# Reading a nanobody interface with a DUF4287 protein

The target, a DUF4287 domain-containing protein from Actinomycetes: MSFQAYLDNIETKTGRTPRQLIDEATEQGFDEKTKAGEILTWLSDAYGLGKGHGMAIVHVLKNGDRVGTEPEPLWLDGKASKPGR

The starting nanobody: QVQLAETGGGLVQPGGARTLSCAASESSFSMIFMGWYRQAPGKPRELVAEIKDEGSIWYGDSLKGRFTISRDNAANTVNLQMNNLAPEDTALYYCNALFVLNRWMFDYWGQGTQVTVSS

A model of the two together, with the target as the first chain:
């Protein structure tokens, strides 16, 4: 499953966009230096997210909206607002 | 293609111990997660233990501290030490691994190894 598919499923499961979850994580004091396991535990406890879904959020928090050298960024602002292209 | 090979299952007496081991067929991939799930007949699959490449560990709630997970990142191998086994630990134990290639996450499962606890 692609990172974008995980992010879209997170919105379906939680009712939150990926950007909203990143904002909440930042309010918890998490940043790019926080151990991934701490963030994953929080996502599991608060939202019931499994390791695949949680890792998609951890990636965005640590690396922004890019995955490796892929040309297109991840969409964080909800499925309904995706560009029409 | 990644294949996961479980070893260490079998029949064990109550109070006994077992070590399960799992190795991935491709050592060139870096597994982000490796771990163990189990499924008894008629029950949902449940987490036993899981370890991330940076060392974070999660155990299932029902284990009462009897199990210890460890991994060898270079060998893509995960081990589960199970102590003080009881009949409720009887299940098919599945190795699981997660890795990333480009913008894809891959979630692989072994065929499972049976652990049976009976007198």
């Amino acid at each position: 499953m692609s990172f974008q598919a995980y992010l879209d499923n997170i919105e379906t499961k939680t009712g939150r966009t990926p950007r909203q979850l990143i904002d909440e994580a930042t309010e918890q004091g998490f940043d790019e230096k926080t151990k991934a396991g701490e963030i994953l535990t929080w996502l599991s406890d608060a939202y019931g997210l499994g390791k695949g879904h949680g890792m998609a959020i951890v990636h965005v928090l640590k690396n922004g909206d890019r995955v490796g050298t892929e040309p297109e960024p991840l969409w964080l602002d909800g499925k309904a607002s995706k560009p029409g292209r | 293609q990644v294949q996961l090979a479980e070893t260490g299952g079998g029949l064990v007496q109550p109070g006994g111990a077992r070590t399960l081991s799992c190795a991935a067929s491709e050592s060139s991939f870096s597994m982000i997660f490796m771990g163990w799930y189990r499924q008894a007949p008629g029950k949902p699959r449940e987490l036993v233990a899981e370890i991330k490449d940076e060392g974070s560990i999660w155990y299932g709630d029902s284990l009462k501290g009897r199990f210890t997970i460890s991994r060898d990142n270079a060998a893509n191998t995960v081990n589960l030490q199970m102590n003080n086994l009881a009949p409720e630990d009887t299940a098919l134990y599945y190795c699981n691994a997660l890795f990333v290639l480009n913008r894809w996450m891959f979630d692989y499962w072994g065929q499972g190894t049976q652990v049976t606890v009976s007198s």

The site combines helical target residues (F3, Y6, A36, G37, L40, T41, K51, G52, M55, A56) with loop residues (M1, S2, K35, V67, E70). The binder's CDR1 rests on target M55, its CDR2 faces the stretch from K35 to T41, and its CDR3 lies along the target's N-terminus. Target K51 meets all three loops and the framework.

Numbering runs sequentially along each chain, not by an antibody scheme. All structures and binding outcomes here are computed, not measured. Each design modifies the working design, the best so far.

## Design 1: F99V and W104Y

Q: How do F99V and W104Y, both in CDR3, affect recognition of the target?

A: Predicted recognition improves greatly, and both substitutions carry forward. Binder position 99 has no steady target contact before or after, and the smaller Y104 lies against target M1 and S2 as tryptophan did. The contacts neither explain the gain nor show which substitution supplies it.

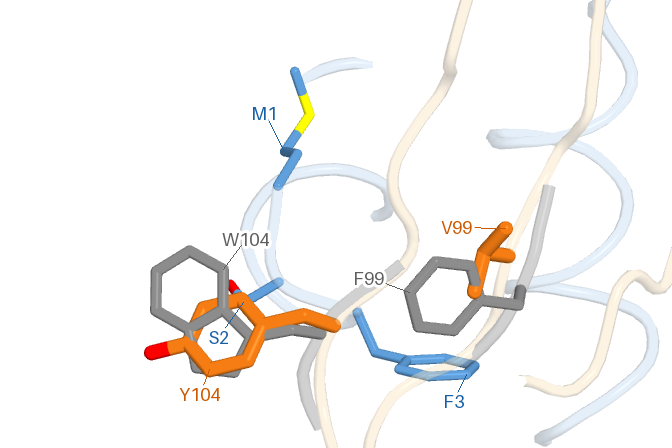
W104Y and F99V near target M1, S2 and F3, with old side chains gray, new ones orange and target residues blue. The close-ups each come from a single predicted structure, whose polar contacts are dashed; the discussion ignores those that don't recur across predictions.

## Design 2: R103H and Y104F

Q: Do R103H and Y104F in CDR3 make the binder stick better?

A: No, predicted binding worsens. Histidine still touches target V67 and E70 but lacks arginine's salt bridge to E70 and backbone hydrogen bond to F3. F104 keeps tyrosine's contacts, so losing the long, charged arginine is the likelier cause, though neither substitution is tested alone.

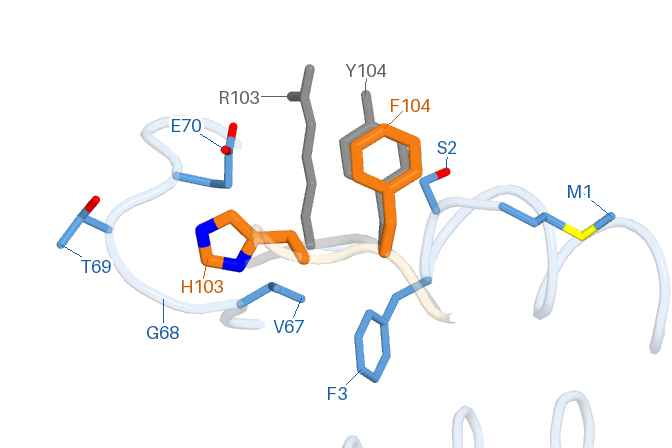
R103H and Y104F beside target M1, S2, F3, V67 and E70.

## Design 3: L98F

Q: Would L98F in CDR3 tighten or loosen the grip?

A: Tighten it, the model predicts, and F98 joins the working design. Leucine touches target K51, while phenylalanine also reaches G52. Glycine has no side chain, which probably lets a flat ring settle against the helix. The gain comes despite binder R103 leaving target V67 and binder Y104 leaving target M1.

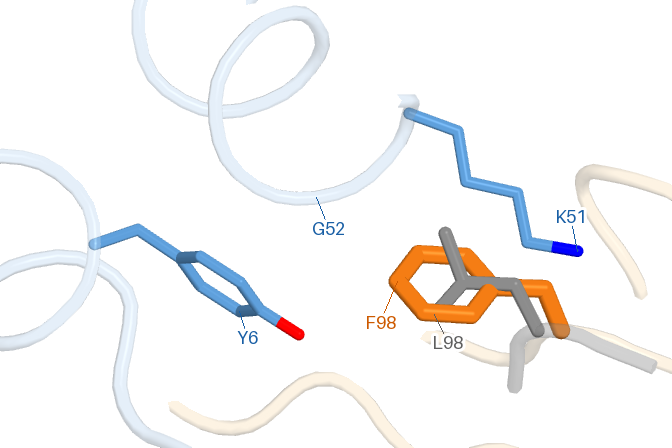
L98F with target Y6, K51 and G52.

## Design 4: F33Y and S56E

Q: Do F33Y in CDR1 and S56E in CDR2 improve complementarity?

A: No, modelled binding worsens. Binder F33 nestles among target L40, K51 and M55, whereas tyrosine touches A36 and M55 in a shifted pose. S56 only grazes target K35 and G37, and glutamate leans on K35. Binder I32 also loses target M55, so the damage may lie in disturbed hydrophobic packing.

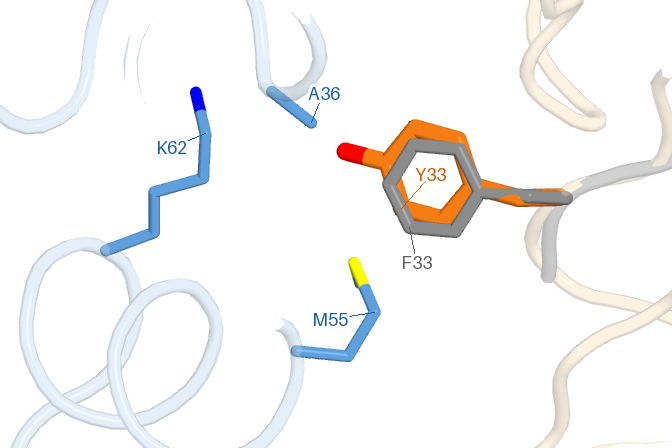
F33Y near target A36, M55 and K62, with the old binder laid onto the new pose.

## Design 5: F33Y and F98L

Q: Would you expect F33Y in CDR1 and F98L in CDR3 to help engagement?

A: No, they should hinder it severely. The model cannot place this binder reliably, so there are no new contacts to read. Both original rings press on target K51, and altering them together may remove too much support.

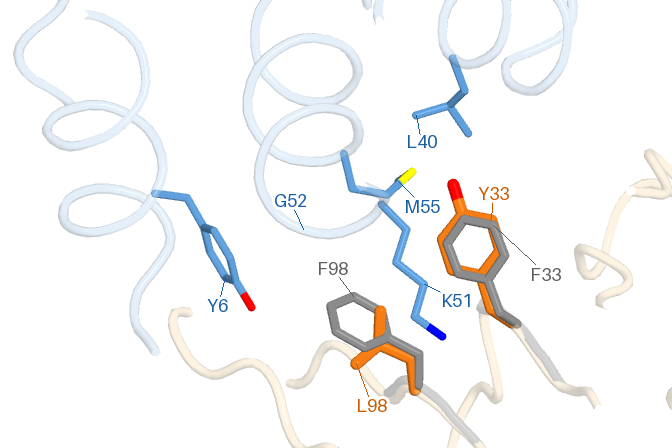
F33Y and F98L laid onto the earlier pose, with target Y6, L40, K51, G52 and M55.

## Design 6: K52E and Y104A

Q: What happens to affinity with K52E in CDR2 and Y104A in CDR3?

A: Predicted affinity falls sharply, and no dependable pose emerges. Binder K52 lies across target A36, L40 and M55, presumably using its hydrocarbon stem. Glutamate is shorter and oppositely charged, while alanine removes the ring beside target S2. Either could be responsible.

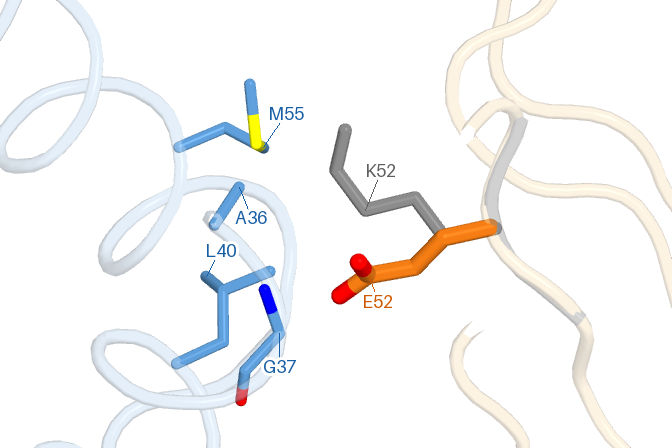
K52E laid onto the earlier pose, with target A36, G37, L40 and M55.

## Design 7: V100I

Q: How does V100I in CDR3 affect recognition?

A: Computed recognition is essentially the same, so V100 stays. Both branched side chains touch target F3, and the extra carbon finds no new partner.

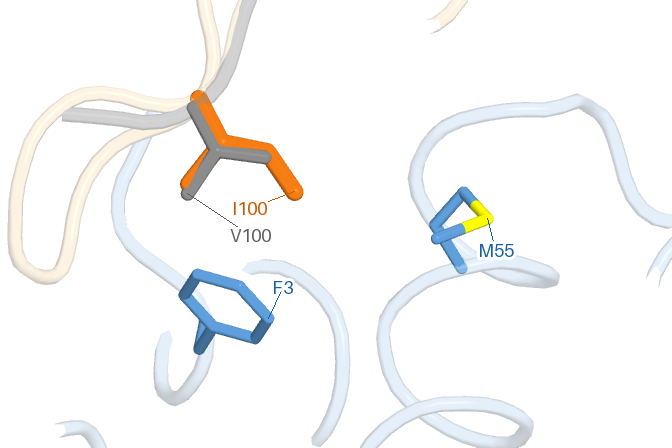
V100I beside target F3 and M55.

## Design 8: F33Y and K52F

Q: Do F33Y in CDR1 and K52F in CDR2 make the binder stick better?

A: No, predicted binding is far worse, with no trustworthy placement. Both original residues touch target L40 and M55, so an added hydroxyl and a rigid ring may crowd that shared patch.

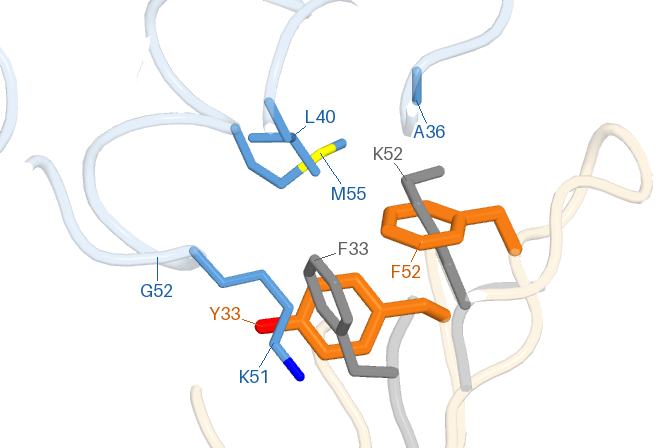
K52F and F33Y with target A36, L40, K51, G52 and M55.

## Design 9: S30I and I32L

Q: Would S30I and I32L in CDR1 tighten or loosen the grip?

A: The predicted grip tightens, and both enter the working design. Binder position 30 stays out of steady contact, and L32 rests on target M55 as isoleucine did. Leucine's different branching might fit methionine better, but the contacts cannot assign the credit.

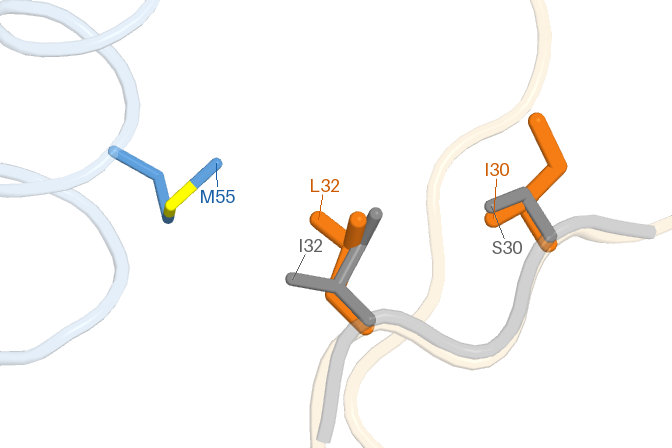
I32L and S30I with target M55.

## Design 10: E54G and N102G

Q: Do E54G in CDR2 and N102G in CDR3 improve complementarity?

A: No, computed binding is much worse. Binder E54 forms a salt bridge with target K35 and a hydrogen bond to the G37 backbone, and glycine keeps neither. Position 102 merely brushes target F3 and V67 either way, making the lost glutamate the stronger suspect.

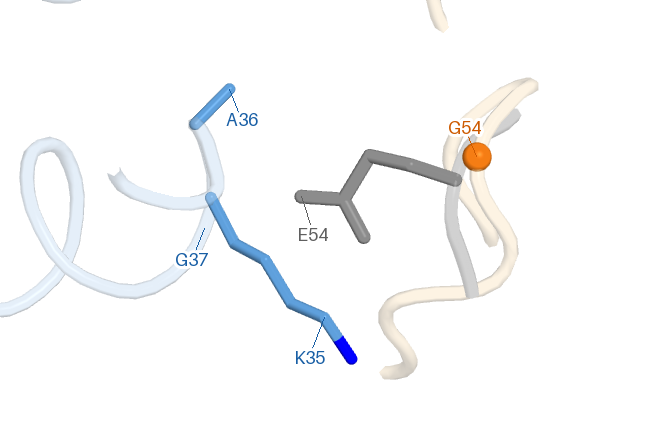
E54G beside target K35, A36 and G37.

## Design 11: F33Y and K52F

Q: With I30 and L32 now present, would you expect F33Y and K52F to help engagement?

A: No, they should hinder it. Binder Y33 loses target L40, while F52 keeps lysine's partners and adds target K51. Nearby, binder E54 loses its bonds to target K35 and G37, and binder W58 its hydrogen bond to target T41. The extra packing apparently cannot repay those polar losses.

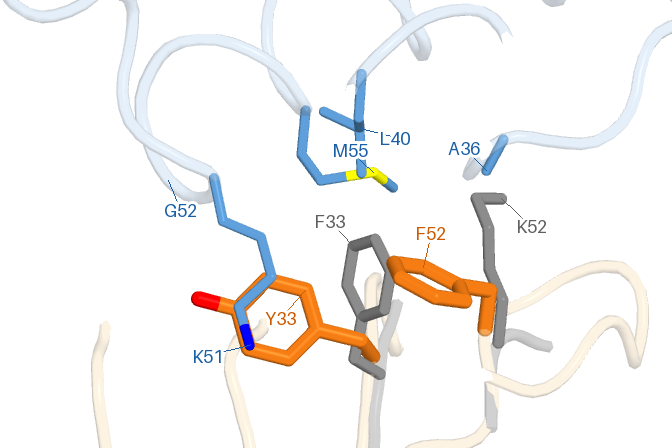
K52F and F33Y with target A36, L40, K51, G52 and M55, the old binder laid onto the new pose.

## Design 12: S56E and N102G

Q: What happens to affinity with S56E in CDR2 and N102G in CDR3?

A: Modelled affinity falls. Binder E56 gains contact with target K35 and hydrogen bonds to the A36 and G37 backbone, while position 102 stays peripheral. However, binder E54 loses its salt bridge to K35, and binder K52 leaves target L40. The new bonds seem a poor trade.

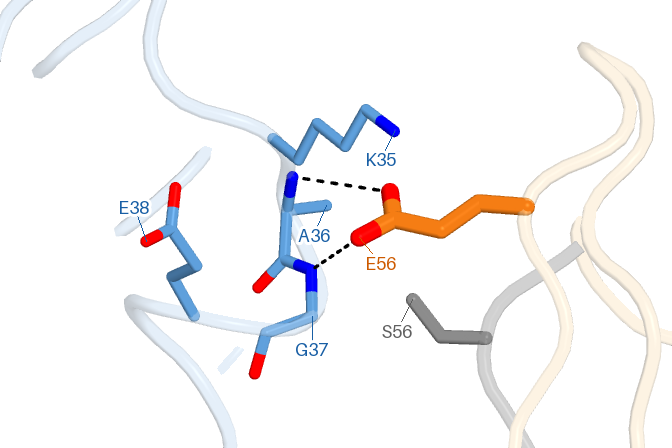
S56E with target K35, A36, G37 and E38.

## Design 13: F98L

Q: How does F98L alone affect recognition?

A: Predicted recognition suffers badly. Binder F98 by now touches target Y6 as well as K51 and G52, whereas leucine holds no steady contact. The pose shifts, separating binder F33 from target L40 and binder E54 from target K35. Leucine did reach K51 in the starting design, so the ring may matter more in this background.

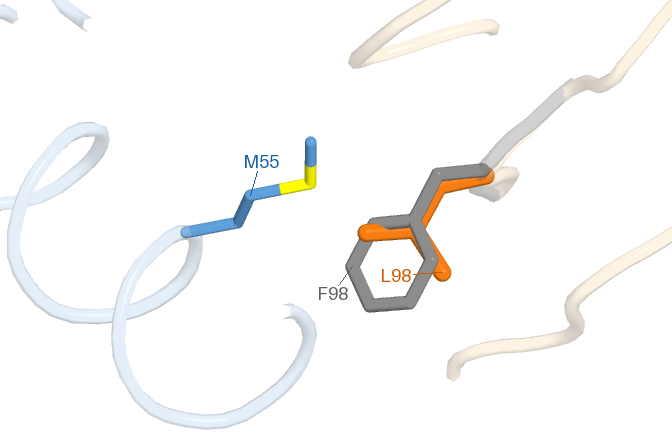
F98L and target M55, with the old binder laid onto the new pose.

## Design 14: S56E

Q: Does S56E alone make the binder stick better?

A: No, predicted binding worsens. Glutamate settles against target G37, but binder E54 again loses target K35, and binder K52 loses target L40. A larger acid so close to E54 may unsettle CDR2.

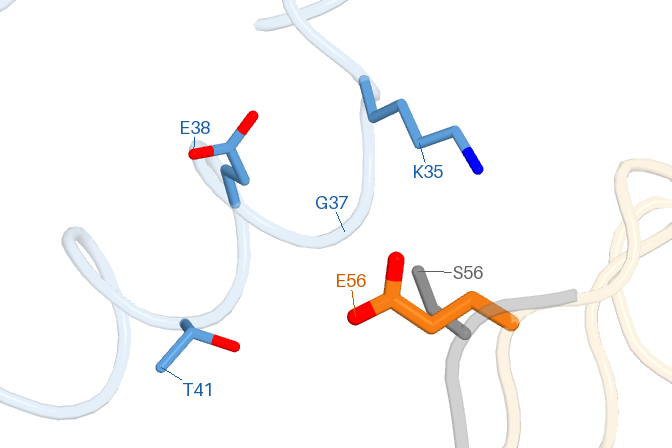
S56E with target K35, G37, E38 and T41.

## Design 15: W58K and N102G

Q: Would W58K in CDR2 and N102G in CDR3 tighten or loosen the grip?

A: They are predicted to loosen it greatly. Tryptophan covers target G37 and L40 and hydrogen-bonds to T41, while flexible lysine finds no steady partner. Binder K52 and E54 lose contacts too. Position 102 remains marginal, so the missing ring probably dominates, although N102G is never isolated.

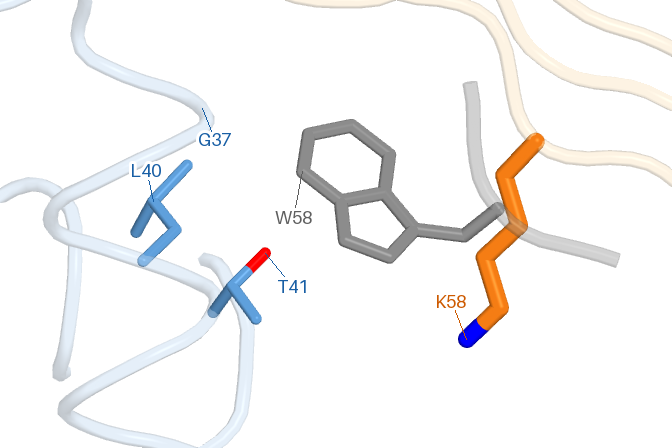
W58K beside target G37, L40 and T41.

## Design 16: F33Y

Q: Does F33Y alone improve complementarity?

A: No, modelled binding worsens. Tyrosine keeps target M55 but trades L40 and K51 for A36. As the pose shifts, binder L32 leaves M55 and binder E50 loses its salt bridge to K51. A polar hydroxyl seems ill suited to this largely nonpolar spot, consistent with every Y33 variant.

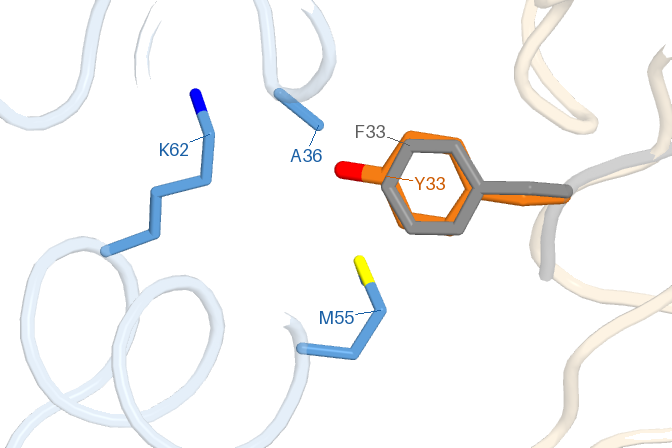
F33Y near target A36, M55 and K62, with the old binder laid onto the new pose.

## Design 17: K52F

Q: Would you expect K52F alone to help engagement?

A: No, it should hinder it. The ring touches target A36, L40 and M55 just as lysine does, but binder F33 loses L40, and binder E54 loses its bonds to target K35 and G37. A slender, flexible side chain probably accommodates these neighbours better.

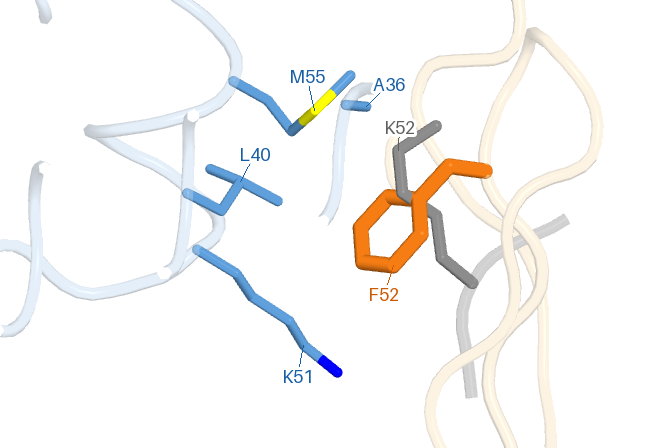
K52F with target A36, L40, K51 and M55.

## What this target wants

The best design overall is design 9, carrying S30I, I32L, L98F, F99V and W104Y. Its interface is modelled with confidence, and its predicted binding far exceeds the starting nanobody's.

Its sequence: QVQLAETGGGLVQPGGARTLSCAASESSFIMLFMGWYRQAPGKPRELVAEIKDEGSIWYGDSLKGRFTISRDNAANTVNLQMNNLAPEDTALYYCNAFVVLNRYMFDYWGQGTQVTVSS

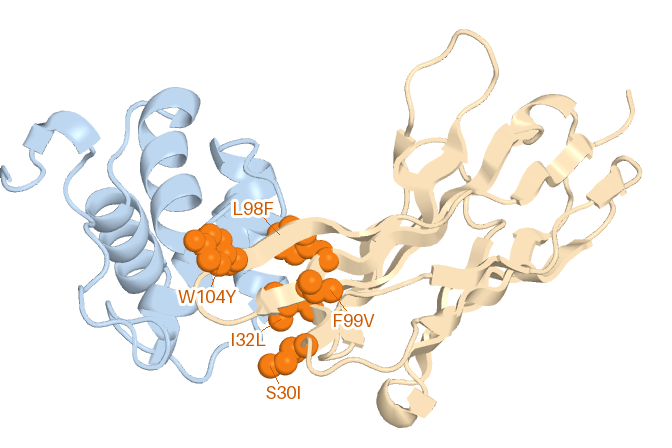
The final complex, target pale blue and binder pale orange, with side chains that differ from the start as orange spheres.

The predictions favor phenylalanines at binder positions 33 and 98, the first against target L40, K51 and M55, the second against Y6, K51 and G52. Target K51 also receives salt bridges from binder E50 and D107 and hydrogen bonds from binder Y37 and N96, though these positions are never varied.

In CDR2, they favor slender K52, acidic E54 facing target K35, small S56 and aromatic W58 over target G37 and L40. In CDR3, they favor R103 opposite target E70 and accept valine or isoleucine at 100, while the untested M105 packs broadly and binds the target's M1 backbone. I30 with L32, and V99 with Y104, are supported only as pairs.

The predictions argue against a hydroxyl at 33, a ring at 52, glutamate at 56 and leucine at 98. Above all, they discourage buying a new contact at the cost of the established packing on target L40 or the salt bridge to target K35.